Antibody Fv variants against a Bacillota helix-turn-helix domain-containing protein

The starting design was a 231-residue antibody Fv, modelled with all three heavy-chain CDRs and parts of the light chain lying against a helix-turn-helix domain-containing protein from Bacillota. All structures and binding outcomes described here were computed, and none was measured experimentally.

Target sequence: MFNIAWKGADTLLKSNEAYKLVFREYPDVVNVEQMCEMLGGISTKTGYRLLKQNKIKHFKIGRSYKIPKLHIFEYLDVVQESNA

Starting design: VH: EVQLVQSGAEVKKPGSSVKVSCKASGGKFINYRYSWVRQAPGQGLEWMGAIILKFDHANYAQKFQGRVTITADESTSTAYMELSSLRSEDTAVYYCARGKKYKGYFQYWGQGTLVTVSS VL: NFMLTQPHSVSESPGKTVTISCTRSSGSIRRFGAQWYQQRPGSAPTTVIYENSKRASGVPDRFSGSIDSSSNSASLTISGLKTEDEADYYCQSSDNRTALFVFGGGTKLTVL

The two are predicted to dock like this:
Amino acid sequence: MFNIAWKGADTLLKSNEAYKLVFREYPDVVNVEQMCEMLGGISTKTGYRLLKQNKIKHFKIGRSYKIPKLHIFEYLDVVQESNA
Amino acid sequence: EVQLVQSGAEVKKPGSSVKVSCKASGGKFINYRYSWVRQAPGQGLEWMGAIILKFDHANYAQKFQGRVTITADESTSTAYMELSSLRSEDTAVYYCARGKKYKGYFQYWGQGTLVTVSS
Amino acid sequence: NFMLTQPHSVSESPGKTVTISCTRSSGSIRRFGAQWYQQRPGSAPTTVIYENSKRASGVPDRFSGSIDSSSNSASLTISGLKTEDEADYYCQSSDNRTALFVFGGGTKLTVL
């Protein structure tokens, strides 16, 4: 039976690779509901908590949170941190 | 290498609770979603719920809401599923399964834990 | 909520090809993804196909997955059937808006 290690499953991507391969159906800047979907379907209460705690880099326009997709990739450990 | 090792079989009386453990190896524990899936004798697979510890978030299938609690302990790399108010129809093999926290598939499965509920 | 519908059983002779279908009742199965798991009697499931058509590591290339968007269905195709392929096969899909995971009812494959 096939219960073997998934080689490369935890390999980090460069940011330009991530944009082409991961969450392509989402815009480059997302709202809280879209972010929650990308984070695995968490509740918006949990999403707002993460943002209020500054766990995910974001900005606001008025009362609306706007989250660049790259910052979600960084939080999910999908990409290498290119500018550290 | 990745292994999900579950606790041993249990025999329980109706009305009691059971807590099954799933010890994970390989990879950073907090980076994964740990799901619990059960299978009654002769029946199909049924997803019960999951936890993503990094987000402090657990969610459950509607059928089990109120009876199931899924937790995890990062220090021991162990996920837990507790099912309360047991009935005979809860007799099943309970599997833990692991996938990346942002993906919709399971990469690895535990060996299963038989829980028998009988009077 | 959604359901995944599979045939109850399928059978075919060694060396032949079989296709197992999985139809999603609502929401795009292509977008949300289709997975296939194999379960032999007395054993835990193992992953065969993930993300519609990708084979899990170590799975022979005679196993393939596909999507038909017009019928909102996924298919598992096994060519060159071997007696060791006799097992139950489950499709699975998810909804990342609600974090729900759903299995199909399973298909018993008999290799005669």

Binder residues carry the prefix H: (heavy chain) or L: (light chain), and target residues carry none. Numbering is sequential along each chain and follows no antibody scheme.

In the starting complex, H:F55 and H:H57 of CDR-H2 and H:K101 and H:Y102 of CDR-H3 covered a largely hydrophobic surface comprising F23, L39, I42, Y75, L76 and V78. Near the target's N-terminus, W6 was surrounded by H:Y105, H:Q107, H:Y108, L:T47, L:Y50 and L:A56. CDR-L3 met Y26, E37 and G41, and H:K54 formed a salt bridge with D77. Each mutant was made from, and compared with, the best design up to that point, termed the working design.

The H:F55A mutant was predicted to interact less strongly than the working design. The CDR-H2 phenylalanine had rested against L39, I42, Y75 and L76, with its backbone hydrogen-bonded to R49. The mutant could not be placed reliably on the target, so its contacts were unknown. The ring may have helped to seat this particular version of the binder, and it was retained.

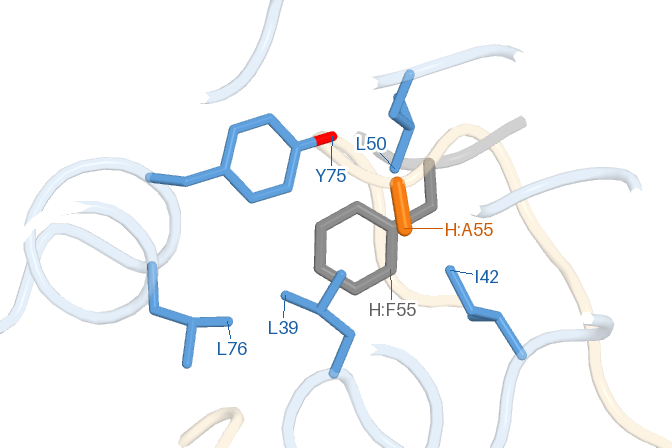
H:F55A beside target L39, I42, L50, Y75 and L76, with the old side chain in gray, the new one in orange and target residues in blue. The close-ups each come from a single predicted structure, whose polar contacts are dashed; some don't hold up in repeat predictions, and the text doesn't count them.

The computed effect of H:Y105F on binding was neutral. Without its hydroxyl, the CDR-H3 ring still lay against W6 and also reached A9. Elsewhere, H:Q107 exchanged its backbone hydrogen bond to W6 for a hydrogen bond to D10, H:E1 met N3, and H:H57 met T46. The hydroxyl appeared dispensable, but the replacement offered no advantage and was not kept.

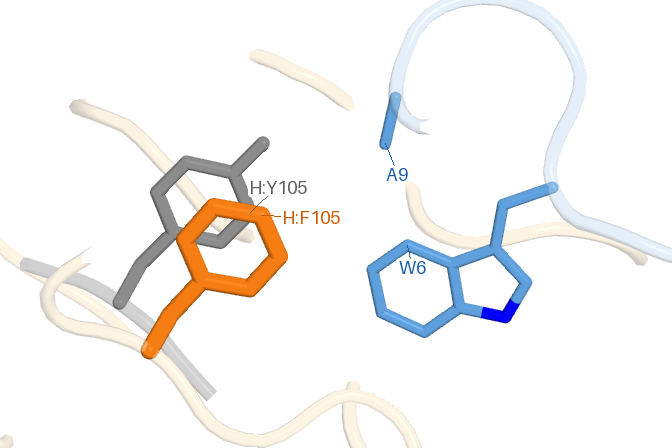
H:Y105F with target W6 and A9.

What H:F55L did was reduce predicted binding. Leucine preserved the hydrophobic character of the side chain facing L39, I42, Y75 and L76, yet no dependable model of the complex emerged. Hydrophobicity alone was apparently not enough to substitute for phenylalanine in this background, and the working design stood.

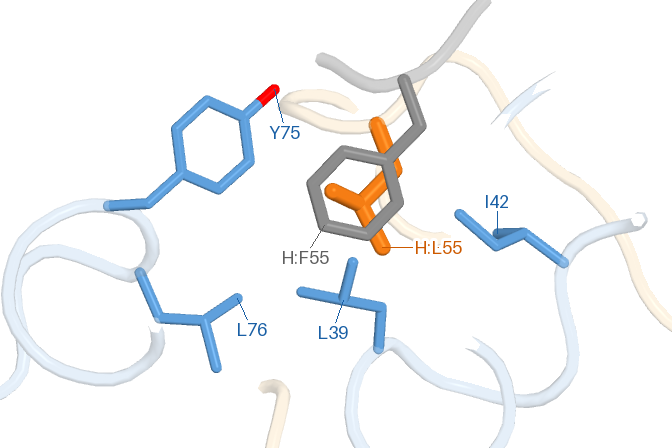
H:F55L with target L39, I42, Y75 and L76.

When H:N31S was tried, modelled binding to the target dropped. The CDR-H1 asparagine had only grazed D77, and the position of the serine mutant on the target was uncertain. So marginal a contact did not explain the loss. Asparagine was retained.

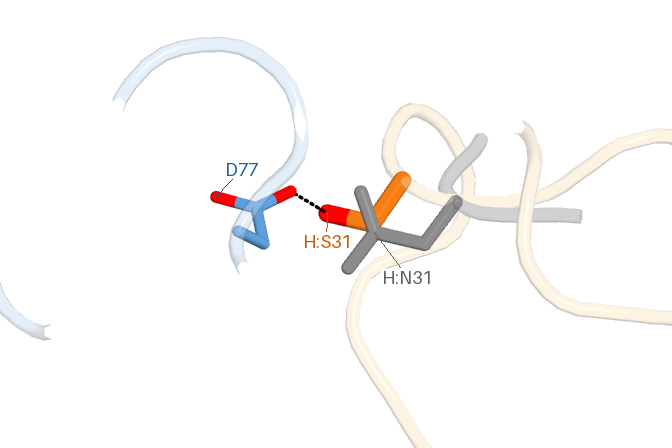
H:N31S near target D77.

The binder was altered by L:N96Q, and its predicted grip on the target was thereby loosened. This CDR-L3 asparagine had formed a hydrogen bond with Y26 and a backbone-to-backbone hydrogen bond with G41. Glutamine carries the same amide one methylene farther out, which may have spoiled that geometry, although the modelled complex was too uncertain to confirm this. The replacement was discarded.

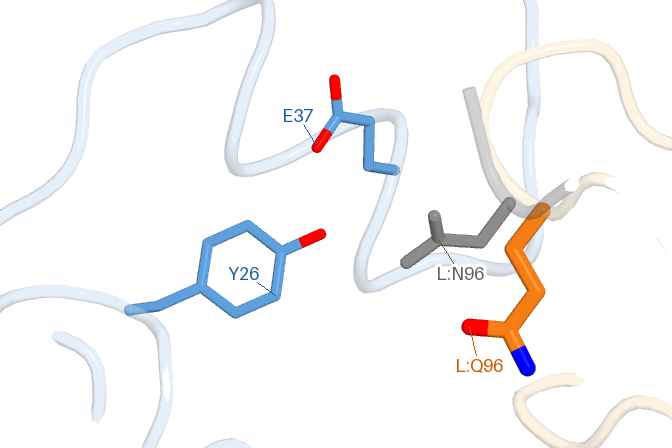
L:N96Q with target Y26 and E37.

Introducing L:R97K into the binder decreased its predicted affinity. The CDR-L3 arginine had lain against E37, on a target helix, whereas the mutant had no well-defined binding orientation. Lysine preserved the positive charge, and the contacts gave no clear reason for the decline. The working design kept arginine.

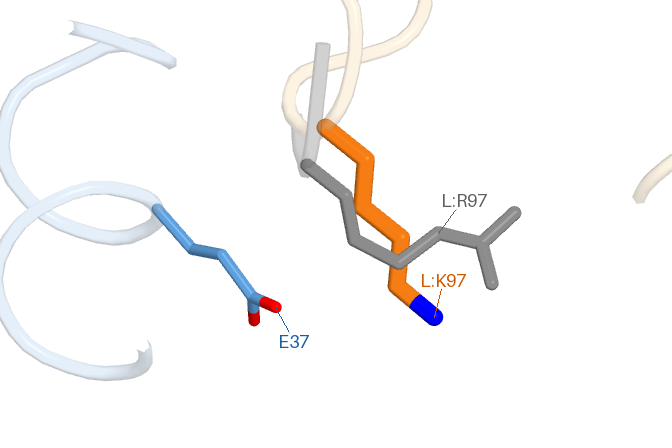
L:R97K beside target E37.

The modelled interaction of the H:H57V mutant lost strength against the working design. The CDR-H2 histidine had contacted I42 in a target loop. Valine is shorter and branches close to the backbone, so it may have failed to reach that loop, but no trustworthy complex was available to check. It was not carried forward.

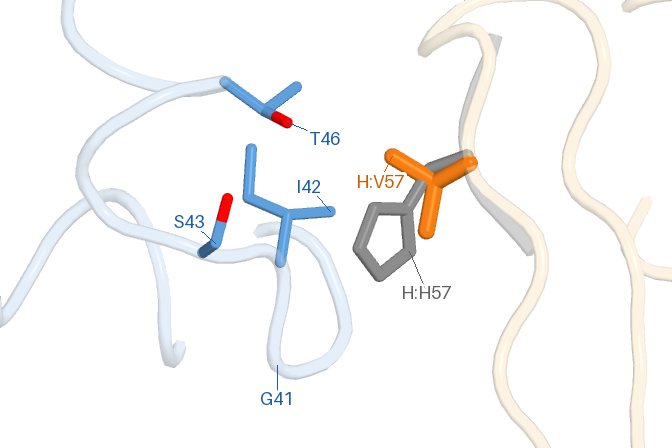
H:H57V with target G41, I42, S43 and T46.

The effect of L:A99P was computed to be unfavorable for binding. The small CDR-L3 alanine had fitted against G41, and the mutant's placement was unresolved. Proline restricts the backbone and removes its amide hydrogen, either of which could have disturbed such a close approach. Alanine stayed.

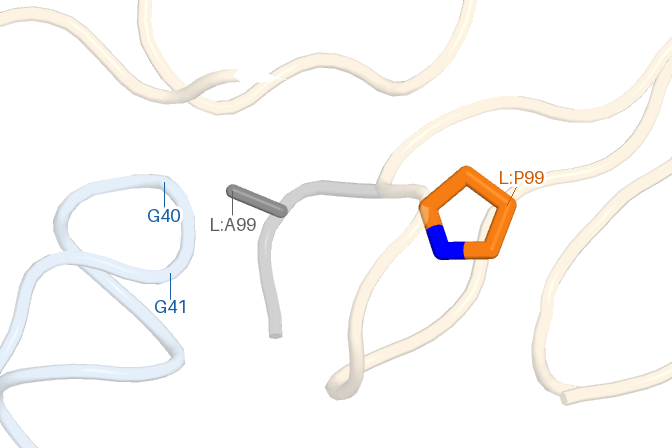
L:A99P, superimposed on the earlier design's pose, with target G40 and G41.

What H:K101I did was boost predicted binding by a large margin. The CDR-H3 lysine had leaned on L76 and hydrogen-bonded to its backbone, and isoleucine kept the packing while giving up the bond. Elsewhere, H:N31 gained a hydrogen bond to D77, H:F55 reached L50, and H:Y102 reached V22. A nonpolar side chain probably suited this hydrophobic surface better than a charged one, which is costly to withdraw from water. This mutant became the working design.

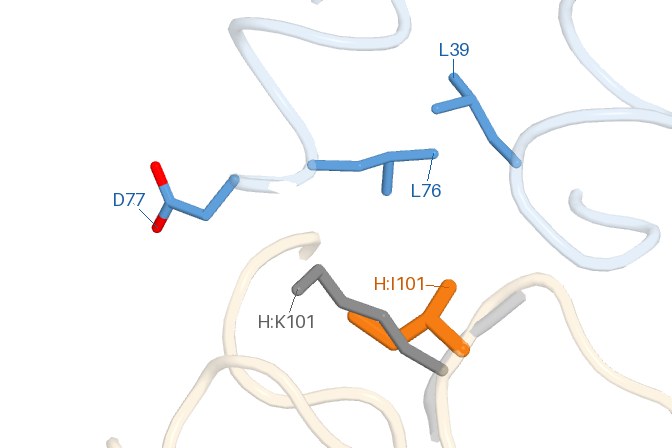
H:K101I with target L39, L76 and D77.

When H:H57Y was tried, binding rose in the model. In the working design, the histidine touched I42 and hydrogen-bonded to T46, whereas tyrosine packed against both. The larger ring plausibly covered this stretch of the target more fully, a reading consistent with the earlier loss on shortening the side chain to valine. H:H57Y was carried forward alongside H:K101I.

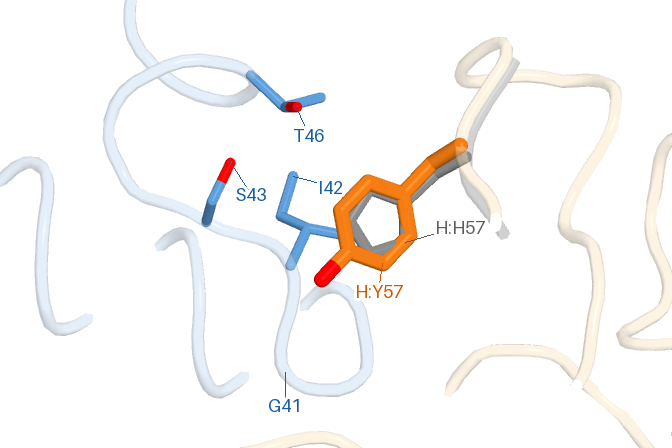
H:H57Y with target G41, I42, S43 and T46.

The binder was altered by L:T98V, and its expected grip stayed about as it was. Threonine and the similarly shaped valine each only brushed G41 from CDR-L3, suggesting that this side chain contributed little. The hydrogen bond from L:N96 to Y26 disappeared without evident cost. The replacement was not adopted.

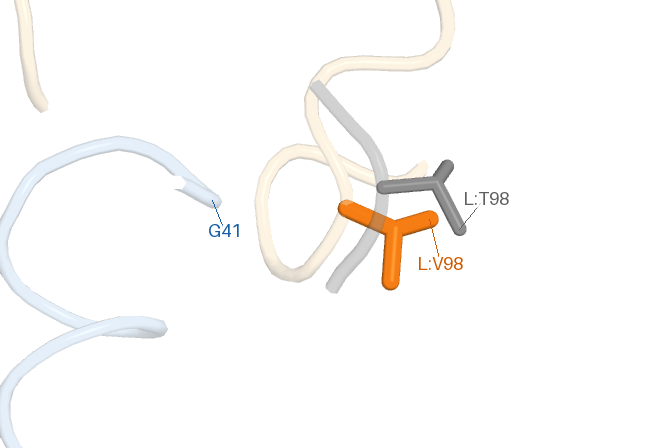
L:T98V near target G41.

Introducing H:Y102W left the predicted affinity essentially unchanged. Tryptophan occupied the same CDR-H3 site against F23, L76 and V78, while H:Y108 lost its hydrogen bond to the W6 backbone. The hydrophobic patch seemed to accept either aromatic side chain without rewarding extra bulk, and tyrosine was retained.

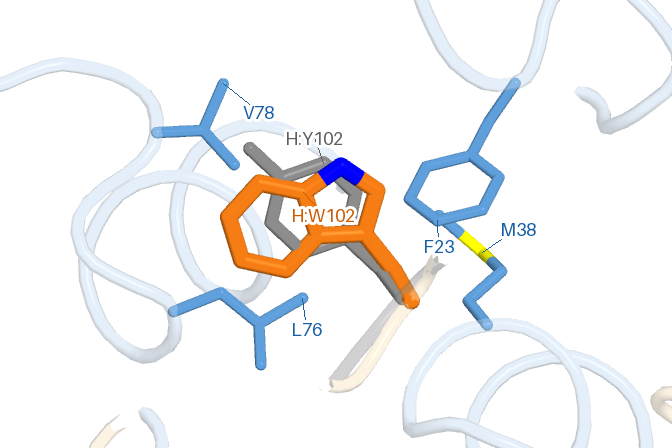
H:Y102W with target F23, M38, L76 and V78.

The computed interaction of the H:I101F mutant roughly kept the strength of the working design. Isoleucine had contacted L76, and phenylalanine added L39 and V79 as the binder shifted on the target. H:N31 lost its hydrogen bond to D77 and engaged V79 and N83, while H:K54 lost its packing and hydrogen bond with Y75. These gains and losses may have offset one another. Isoleucine remained in the working design.

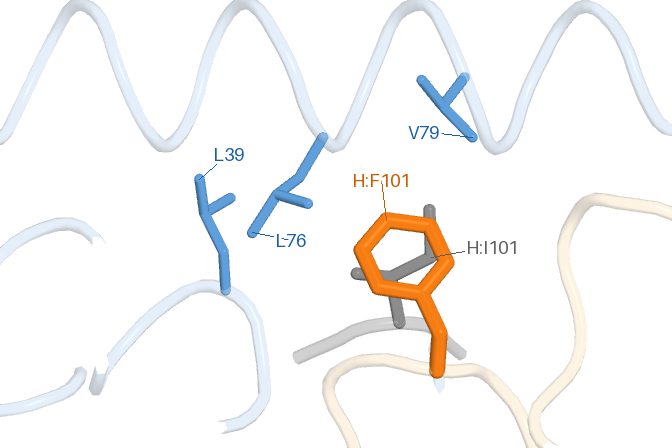
H:I101F with target L39, L76 and V79.

L:R97K, now made in the design carrying H:K101I and H:H57Y, had a neutral effect on predicted binding. Lysine lay against E37 as arginine had, and a hydrogen bond from L:S57 to the A5 backbone was lost. The same replacement had been unfavorable in the starting design, so the improved heavy-chain interface may have made the complex less sensitive to this position. Arginine was kept.

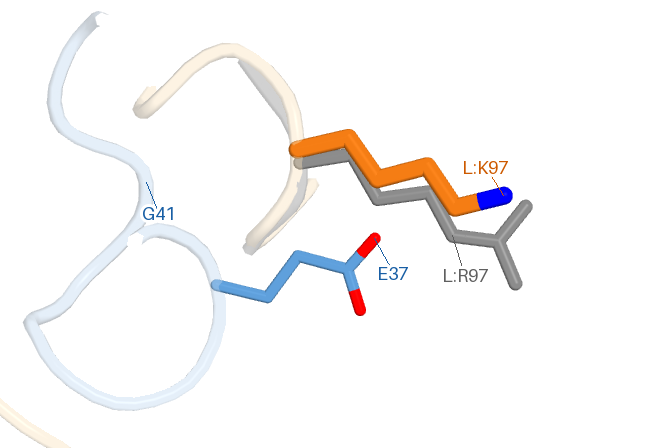
L:R97K with target E37 and G41.

What H:F55A did in this same background was boost predicted binding. Removing the ring sacrificed packing against L39, I42, L50 and Y75 but preserved the backbone hydrogen bond to R49. The neighboring H:D56 gained its own backbone hydrogen bond to R49, and H:Y57 extended its contact to S43. With H:I101 and H:Y57 in place, a small residue may have let CDR-H2 settle more favorably, although no mutant showed which of the two enabled this reversal of the earlier result. The replacement was kept.

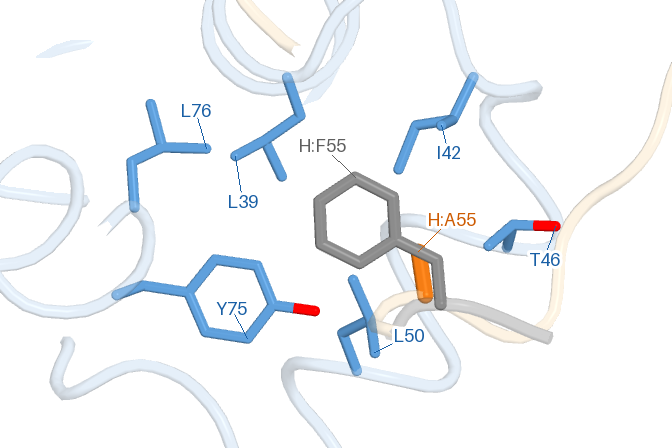
H:F55A with target L39, I42, T46, L50, Y75 and L76.

The best design overall combined H:F55A, H:H57Y and H:K101I. It was predicted to bind far better than the starting design, and its interface was modelled with confidence.

Final design: VH: EVQLVQSGAEVKKPGSSVKVSCKASGGKFINYRYSWVRQAPGQGLEWMGAIILKADYANYAQKFQGRVTITADESTSTAYMELSSLRSEDTAVYYCARGKIYKGYFQYWGQGTLVTVSS VL: NFMLTQPHSVSESPGKTVTISCTRSSGSIRRFGAQWYQQRPGSAPTTVIYENSKRASGVPDRFSGSIDSSSNSASLTISGLKTEDEADYYCQSSDNRTALFVFGGGTKLTVL

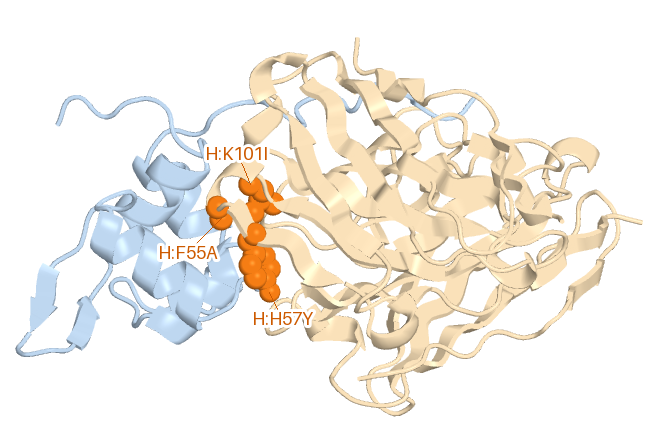
The whole final complex, with the target in pale blue, the binder in pale orange and the side chains of H:A55, H:Y57 and H:I101 as orange spheres.

Taken together, the predictions favored a binder that met the target's hydrophobic surface with nonpolar and aromatic CDR-H3 side chains. Position H:101, against L39 and L76, gave the largest gain when lysine became isoleucine, and phenylalanine served about as well. Tyrosine or tryptophan suited H:102, against F23, L76 and V78. In CDR-H2, tyrosine was preferred at H:57, across I42, S43 and T46. Alanine was favored at H:55 only once H:I101 and H:Y57 were present, with the loop backbone bonding to R49. The final interface also retained the largely aromatic enclosure of W6, where H:105 had tolerated phenylalanine, and polar contacts to D77 from H:K28, H:N31 and H:K54.

The predictions argued against a charged lysine at H:101 and, at least in the starting background, against valine at H:57, leucine at H:55, serine at H:31, glutamine at L:96 and proline at L:99. Arginine was the safer choice at L:97. Because both repeated replacements changed outcome as the interface changed, these preferences were best read as specific to the design in which each was tested.